The site on the bacterial ribonuclease VapC poses a problem of mixed chemistry. Its mostly helical surface sets nonpolar side chains among charged ones, so a binder has to cover the former without cutting the latter off from water and leaving them unpaired.

The target sequence is: MIVLLASTVLIDVLRARANRRAQLAELVEGGHTLATTALNIGEVYAGMRPGEEAKTEAFLSGLECYPITAAIARRAGSLKGKWAQKGRTLTLADMLVAATALEHDLTLMTDNRKDFPVAGLHLLP

The starting design, a minibinder of 66 residues, is: MSKKEEKKRRFLRVLRRKKRIYERQGGSRAAKREVLKTLLDFLVENDDDDDDVNYDENEEVWELLR

Computed backbone of the complex, before any changes:
Amino acid sequence: MIVLLASTVLIDVLRARANRRAQLAELVEGGHTLATTALNIGEVYAGMRPGEEAKTEAFLSGLECYPITAAIARRAGSLKGKWAQKGRTLTLADMLVAATALEHDLTLMTDNRKDFPVAGLHLLP
Amino acid sequence: MSKKEEKKRRFLRVLRRKKRIYERQGGSRAAKREVLKTLLDFLVENDDDDDDVNYDENEEVWELLR
């Protein structure tokens, strides 16, 4: 399967948090593909400290990267708008990641499962 | 002679070989996964204390992957 990694998971790998390095190594050993989106790459670089560039580039360049297309953006906007009508404001960033996972039938790995109340979305903790 | 330095040298040999395969195959997805697997194994070996990984100590790894 293809596992889409949210930003906090990427940061956990880079900062040796939450046993994510071992978890992802096991997935790759099992023949699974690790991926992220262009949005998540941008978020990781925005929070990167000086001197971390080489490690960050090495890790992220090893992942499959999904672009944020117009179709994904339309789907994300619709998801966000639907929940706003129900009184719940979800971030566009989260909905772009969710929409990417839906468009490509990916499984999303995230620390924040409650931020993804999206029908048909497969989640890993 | 340290055990840690011997592990790093073995890791670098494997990583160089897999990176060469990746480049020879024009960036194939399968070869890319092999490089990623090797990198993750290295990161696991250096996982004991969160952010205490010495970037200077691991510069050879990062340069190989550039």

All structures and outcomes here come from computation, and none from experiment. Edits are always to the binder, and each mutant is built on and compared with the running best, initially the starting design.

Checked in silico, p.Lys37Val with p.Asp41Ile and p.Asp51Gly looks like a large downgrade. In binder helix 2, Lys37 lies against target Val28 and forms a salt bridge with target Glu29, while binder Asp41 and loop residue Asp51 only graze target Ala25 and Arg15, respectively. The mutant cannot be placed reliably on the target. Losing the salt bridge is a plausible cause, but the three edits cannot be separated, and none is kept.

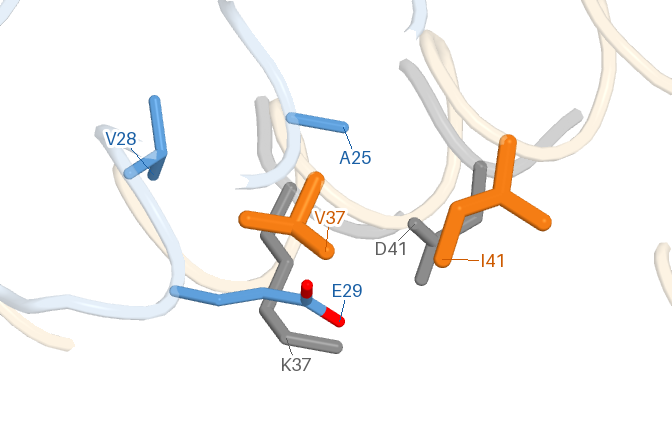
Binder edits p.Lys37Val and p.Asp41Ile, with old side chains in gray, new ones in orange, and target Ala25, Val28 and Glu29 in blue. Here and below, any dashes link polar atoms that lie close in one sampled model; the description keeps to bonds found in a majority of the models.

If p.Asn58Leu is made, binding to the target is predicted to be better. Asn58, in binder helix 3, has no stable contact, whereas leucine rests on target Ala54 and Lys55. A nonpolar side chain probably suits the alanine methyl and the hydrocarbon stem of the lysine. Elsewhere, binder Trp62 gives up those same two residues, and binder Asp47 and Asp50 gain salt bridges to target Arg21. This mutant becomes the running best.

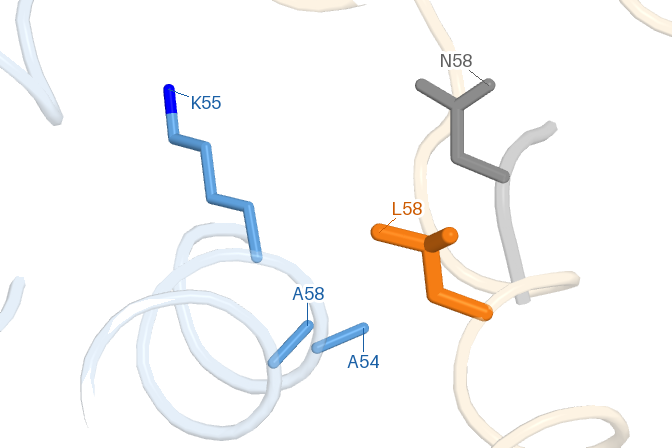
The p.Asn58Leu edit beside target Ala54, Lys55 and Ala58, with the old binder laid onto the new pose.

Next to the running best, the p.Leu15Ile mutant is predicted to bind about equally well. The position lies in binder helix 1, and neither isomer makes lasting contact with the target, which may explain why the exchange matters little. Leu15 stays.

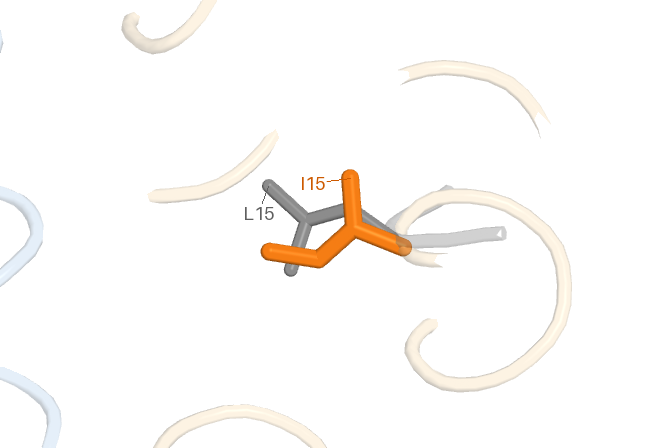
The p.Leu15Ile edit, with no target residue near enough to draw.

Following p.Leu43Tyr and p.Asn46Met, both in helix 2, the binder is expected to bind more strongly. Tyrosine keeps leucine's packing and backbone hydrogen bond with target Arg21, and also reaches target Lys55, lying against it and hydrogen bonding to its backbone. Binder residue 46 only brushes target Arg21 before and after. The reach of the tyrosine is the more visible explanation, though neither edit is tested alone. Both enter the running best.

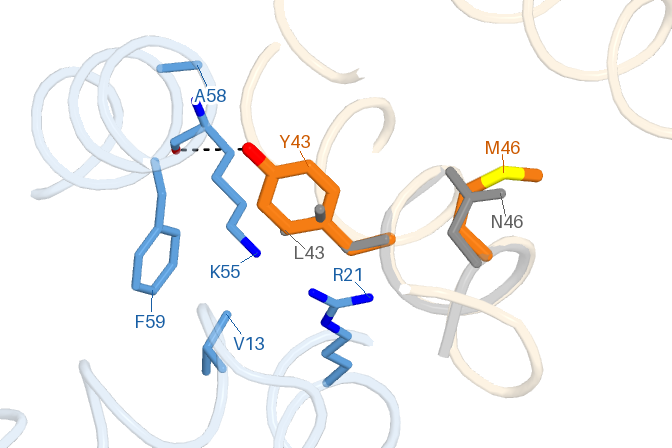
The p.Leu43Tyr and p.Asn46Met edits with target Val13, Arg21, Lys55, Ala58 and Phe59.

In silico, the combination of p.Lys32His, p.Tyr43Leu and p.Asp50Gln looks like an upgrade. In binder helix 2, residue 32 stays against target Gly62 but trades a salt bridge with target Glu64 for a hydrogen bond to the glycine's backbone. The restored Leu43 gives up the contacts with target Lys55. In the binder loop, Gln50 lets go of target Ala16 and loses the aspartate's salt bridges to target Arg21 and Lys55.

Neighbouring binder residues gain contacts, however: Asp48 makes a backbone hydrogen bond to target Arg21, and Asp49 settles against target Arg15. A better seated loop and the new histidine bond may outweigh the losses, but no single edit can take the credit. All three are carried forward, alongside Met46 and Leu58.

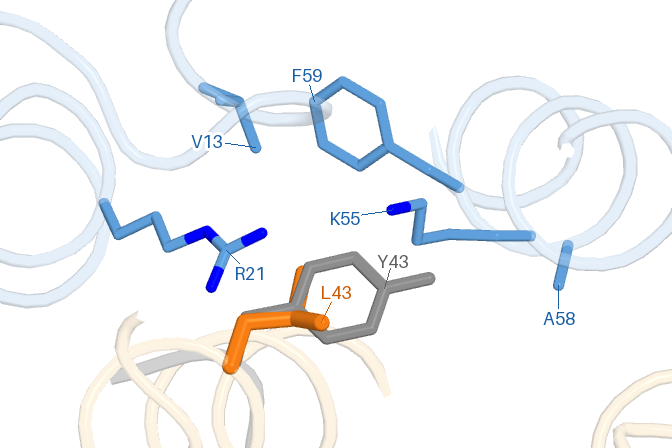
The p.Tyr43Leu edit with target Val13, Arg21, Lys55, Ala58 and Phe59.

If p.Lys37Leu is made, binding is expected to be far poorer. Binder Lys37 lies along target Ala25, Val28 and Glu29 and pairs its charge with the glutamate; with leucine, no trustworthy pose emerges. Leucine offers hydrocarbon but no charged tip, so this single edit suggests that the salt bridge helps locate helix 2. Lys37 stays.

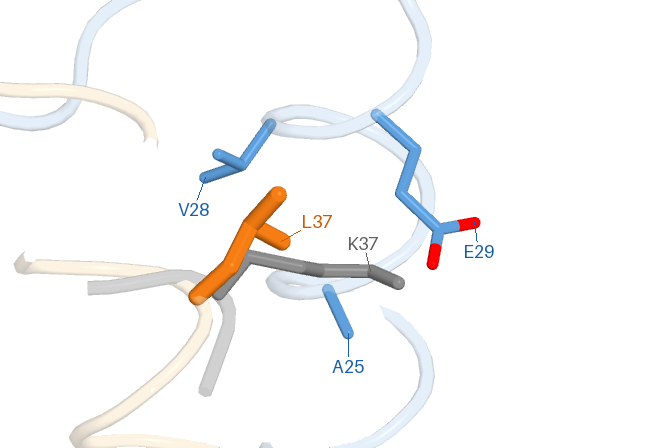
The p.Lys37Leu edit with target Ala25, Val28 and Glu29.

Next to the running best, the p.Asp49Pro mutant is modelled as binding much worse. In the binder loop, Asp49 touches target Arg15, forms a salt bridge with target Arg49 and makes a backbone hydrogen bond to target Lys55. Proline only rests against target Arg15 and Ala16. It has no charge or backbone NH and restricts the chain, which probably reshapes the loop: binder Asp48 loses its bond to target Arg21, and new polar contacts from binder Asp47 do not compensate. The edit is dropped.

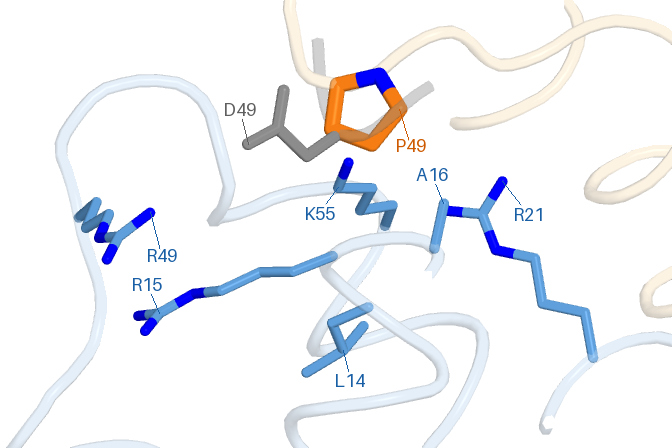
The p.Asp49Pro edit with target Leu14, Arg15, Ala16, Arg21, Arg49 and Lys55.

Following p.His32Lys, p.Lys37Leu and p.Trp62Leu, the binder is predicted to bind far more weakly. The edits remove the histidine bonded to target Gly62, the lysine paired with target Glu29, and the helix 3 tryptophan that covers target Ser61 and Gly62 and hydrogen bonds to the backbone of target Ala58. No dependable complex results. Since p.Lys37Leu does this alone, the mutant says little about the other two edits, and none is kept.

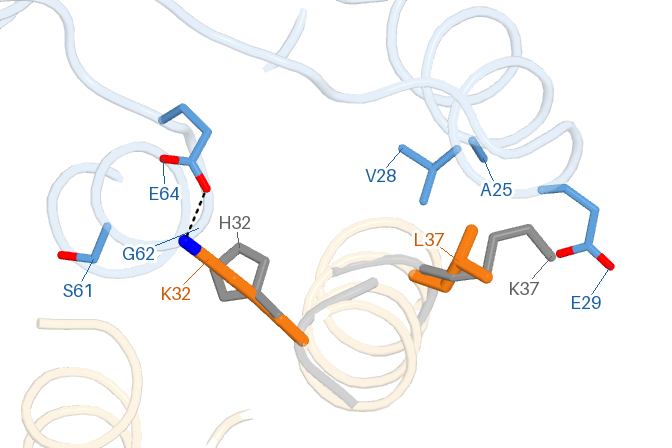
The p.Lys37Leu and p.His32Lys edits with target Ala25, Val28, Glu29, Ser61, Gly62 and Glu64.

Checked computationally, p.Val44Ile with p.Trp62Leu looks like a severe downgrade. In the running best, Val44 of helix 2 sits against target Arg21 and Ala22, and Trp62 spans target Ala58, Ser61 and Gly62. The mutant's placement is too uncertain to give new contacts. Crowding by the extra carbon of isoleucine or loss of the tryptophan ring could be responsible, and both edits are discarded.

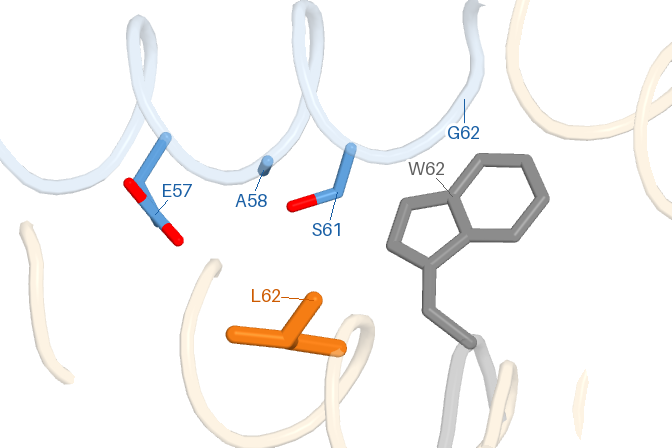
The p.Trp62Leu edit with target Glu57, Ala58, Ser61 and Gly62, the mutant laid onto the earlier design's pose.

If p.Leu43Phe is made, predicted binding is much poorer. The ring keeps leucine's contacts with target Arg21 and adds target Val13, Lys55 and Phe59. In the binder loop, though, Asp48 loses its bond to target Arg21, and Asp49 loses target Arg15 and Arg49, so the added packing seems to come at the loop's expense. Size alone is an unlikely explanation, since tyrosine here is part of an earlier improvement, with a hydroxyl to offer and a different loop sequence beside it. Leu43 stays.

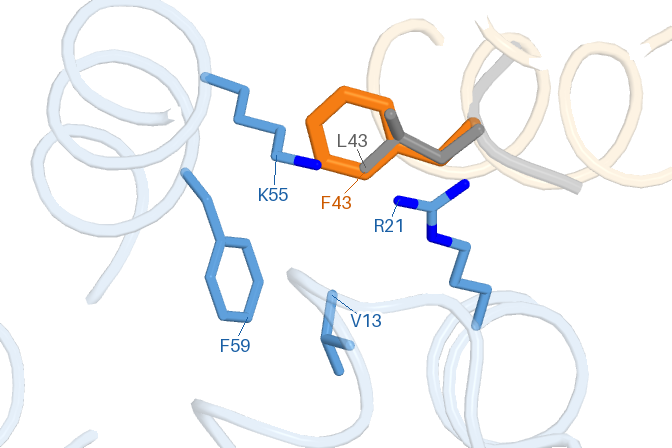
The p.Leu43Phe edit with target Val13, Arg21, Lys55 and Phe59.

Next to the running best, the mutant carrying p.His32Lys, p.Val44Ile and p.Trp62Leu is computed to bind far worse. Binder Lys32 hydrogen bonds to the backbone of target Leu63 instead of Gly62, and Ile44 keeps target Arg21 but loses Ala22. Binder Leu62 touches target Glu57 and Ala58, without the tryptophan's hydrogen bond. The binder loop again loses contacts at Asp48 and Asp49. Any of these changes may contribute, and the running best stands.

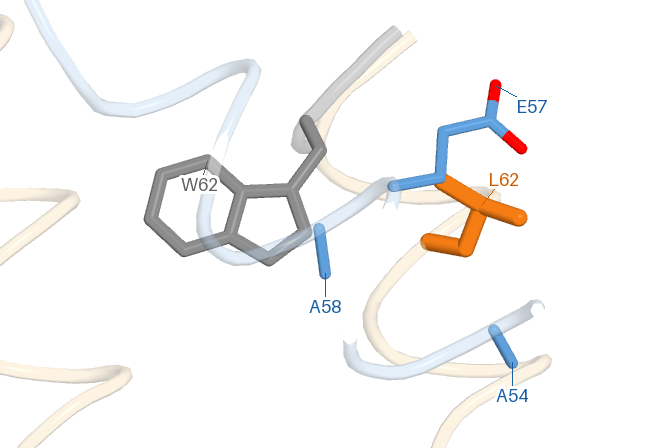
The p.Trp62Leu edit with target Ala54, Glu57 and Ala58, the old binder laid onto the new pose.

Following p.His32Lys, p.Trp62Leu and p.Leu64Ile, modelled binding is much weaker. Binder residue 32 leaves target Gly62 for a hydrogen bond to the backbone of target Ser61. Binder Leu62 merely touches target Ala58, and residue 64 in helix 3 makes no stable contact in either form. Taking both rings away from target Gly62 is a likely cost, although their shares cannot be told apart. The edits are dropped.

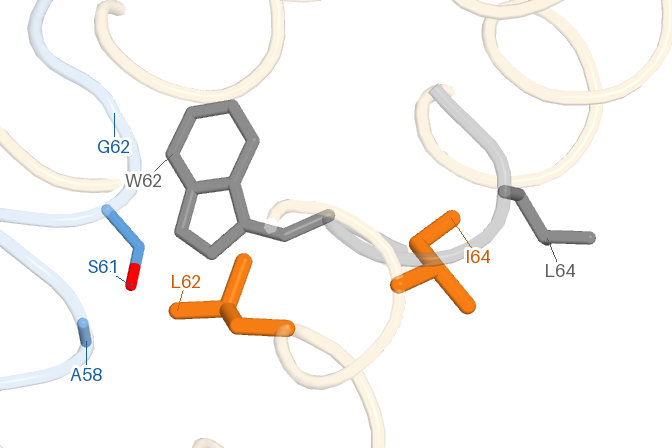
The p.Trp62Leu and p.Leu64Ile edits with target Ala58, Ser61 and Gly62.

In silico, p.Lys37Leu with p.Asp56Ala and p.Val61Ile looks like a major downgrade. Asp56 and Val61, in binder helix 3, have no regular partner on the target, whereas Lys37 holds the salt bridge to target Glu29. As with every replacement of that lysine so far, no reliable pose is found. Its loss would be enough to explain the result, and nothing is carried forward.

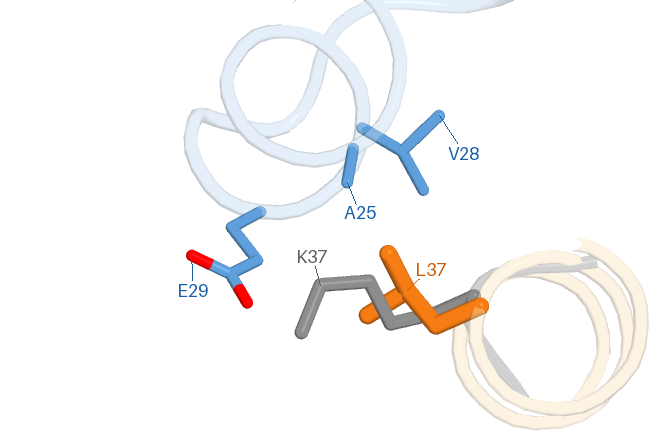
The p.Lys37Leu edit beside target Ala25, Val28 and Glu29.

If p.Leu58Val is made, binding is expected to be comparable. In the running best, binder Leu58 now rests on target Ala58, and valine does the same. Next door, binder Glu59 moves its hydrogen bond from the backbone of target Ala58 to target Ser61. A smaller aliphatic side chain appears sufficient here but brings no clear gain, so Leu58 stays.

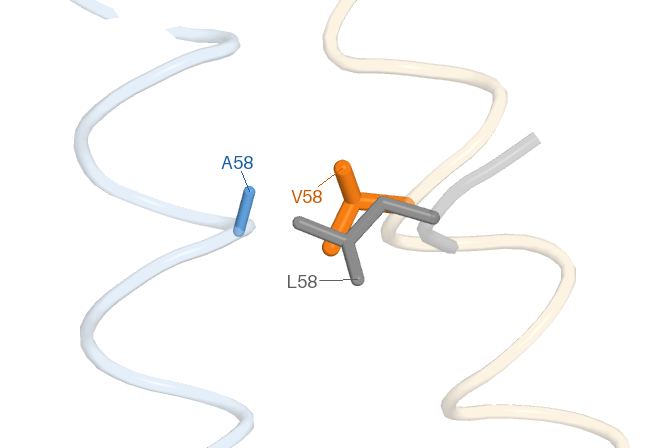
The p.Leu58Val edit with target Ala58.

Next to the running best, the mutant with p.Leu39Phe, p.Asp47Asn and p.Tyr55Arg is predicted to bind much worse. Beforehand, Leu39 in binder helix 2 meets target Phe59. In the binder loop, Asp47 skims target Ala16 and Arg21, and Tyr55 lies across target Ala54, Lys55 and Ala58. The mutant has no credible pose to inspect. The phenylalanine might crowd the interface, and the other edits make the loop more positive beside basic target residues. None is kept.

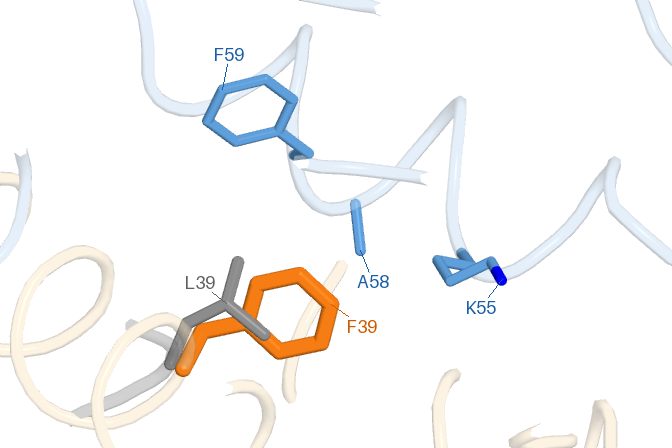
The p.Leu39Phe edit with target Lys55, Ala58 and Phe59.

Following p.His32Leu, the binder is expected to bind far more weakly. Leucine still touches target Gly62, but its side chain cannot make histidine's hydrogen bond to that residue's backbone. Glycine leaves its backbone unusually accessible, and covering it without a polar partner is probably costly. His32 stays.

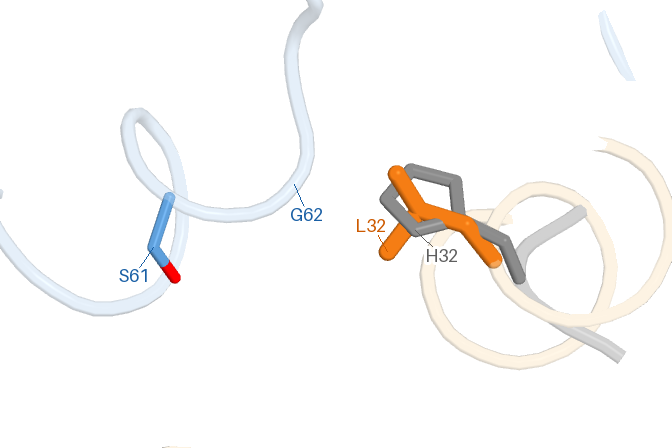
The p.His32Leu edit with target Ser61 and Gly62.

Checked in silico, p.Leu12Ile with p.His32Lys looks like a large downgrade. Residue 12, in binder helix 1, has no lasting target contact before or after. Binder Lys32 remains against target Gly62 but bonds to the backbone of target Ser61 instead, and binder Asp48 and Asp49 lose contacts with target Arg21, Arg15 and Arg49. Replacing the histidine is the likelier cause, though an effect of isoleucine on the binder's fold cannot be excluded. Neither edit is kept.

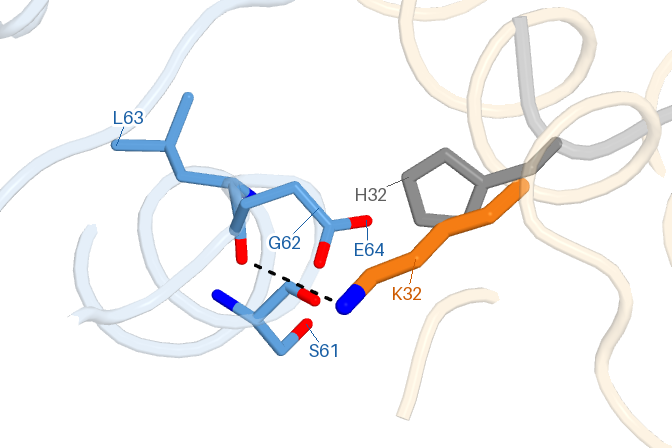
The p.His32Lys edit with target Ser61, Gly62, Leu63 and Glu64.

The best design overall carries p.Lys32His, p.Asn46Met, p.Asp50Gln and p.Asn58Leu. It is predicted to bind far better than the starting design, and its interface is modelled with confidence.

Its sequence is: MSKKEEKKRRFLRVLRRKKRIYERQGGSRAAHREVLKTLLDFLVEMDDDQDDVNYDELEEVWELLR

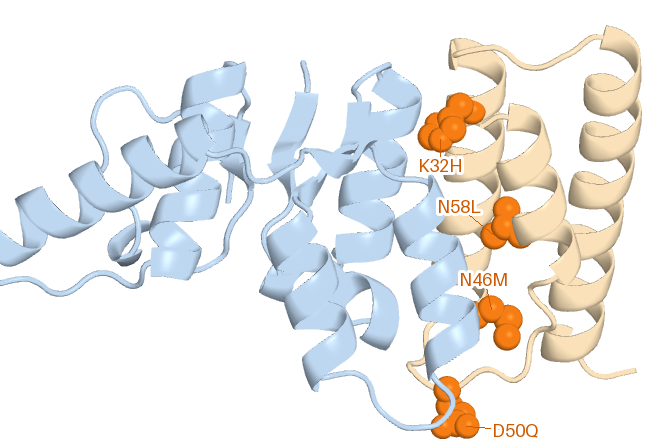
The whole final complex, with the target in pale blue, the binder in pale orange and the side chains that differ from the start as orange spheres.

The predictions favor a binder whose helix 2 lays aliphatic side chains (Leu36, Leu39, Leu40, Leu43 and Val44) over target Arg21, Ala22, Leu24, Ala25, Val28, Leu34 and Phe59. Two polar residues on that helix have support from single edits: lysine at binder position 37, paired with target Glu29, and histidine at 32, bonded to the backbone of target Gly62. On helix 3, position 58 does well with leucine or valine. Tryptophan at binder position 62 seems worth keeping, although it is only ever replaced alongside other edits.

In the binder loop, the predictions favor aspartate at 49, facing target Arg15, Arg49 and Lys55, and a backbone that lets Asp48 bond to target Arg21. They disfavor aliphatic replacements at binder positions 32 and 37, proline at 49 and, with this loop, phenylalanine at 43. Added nonpolar contact appears to be a poor trade on this target when it costs these hydrogen bonds and salt bridges.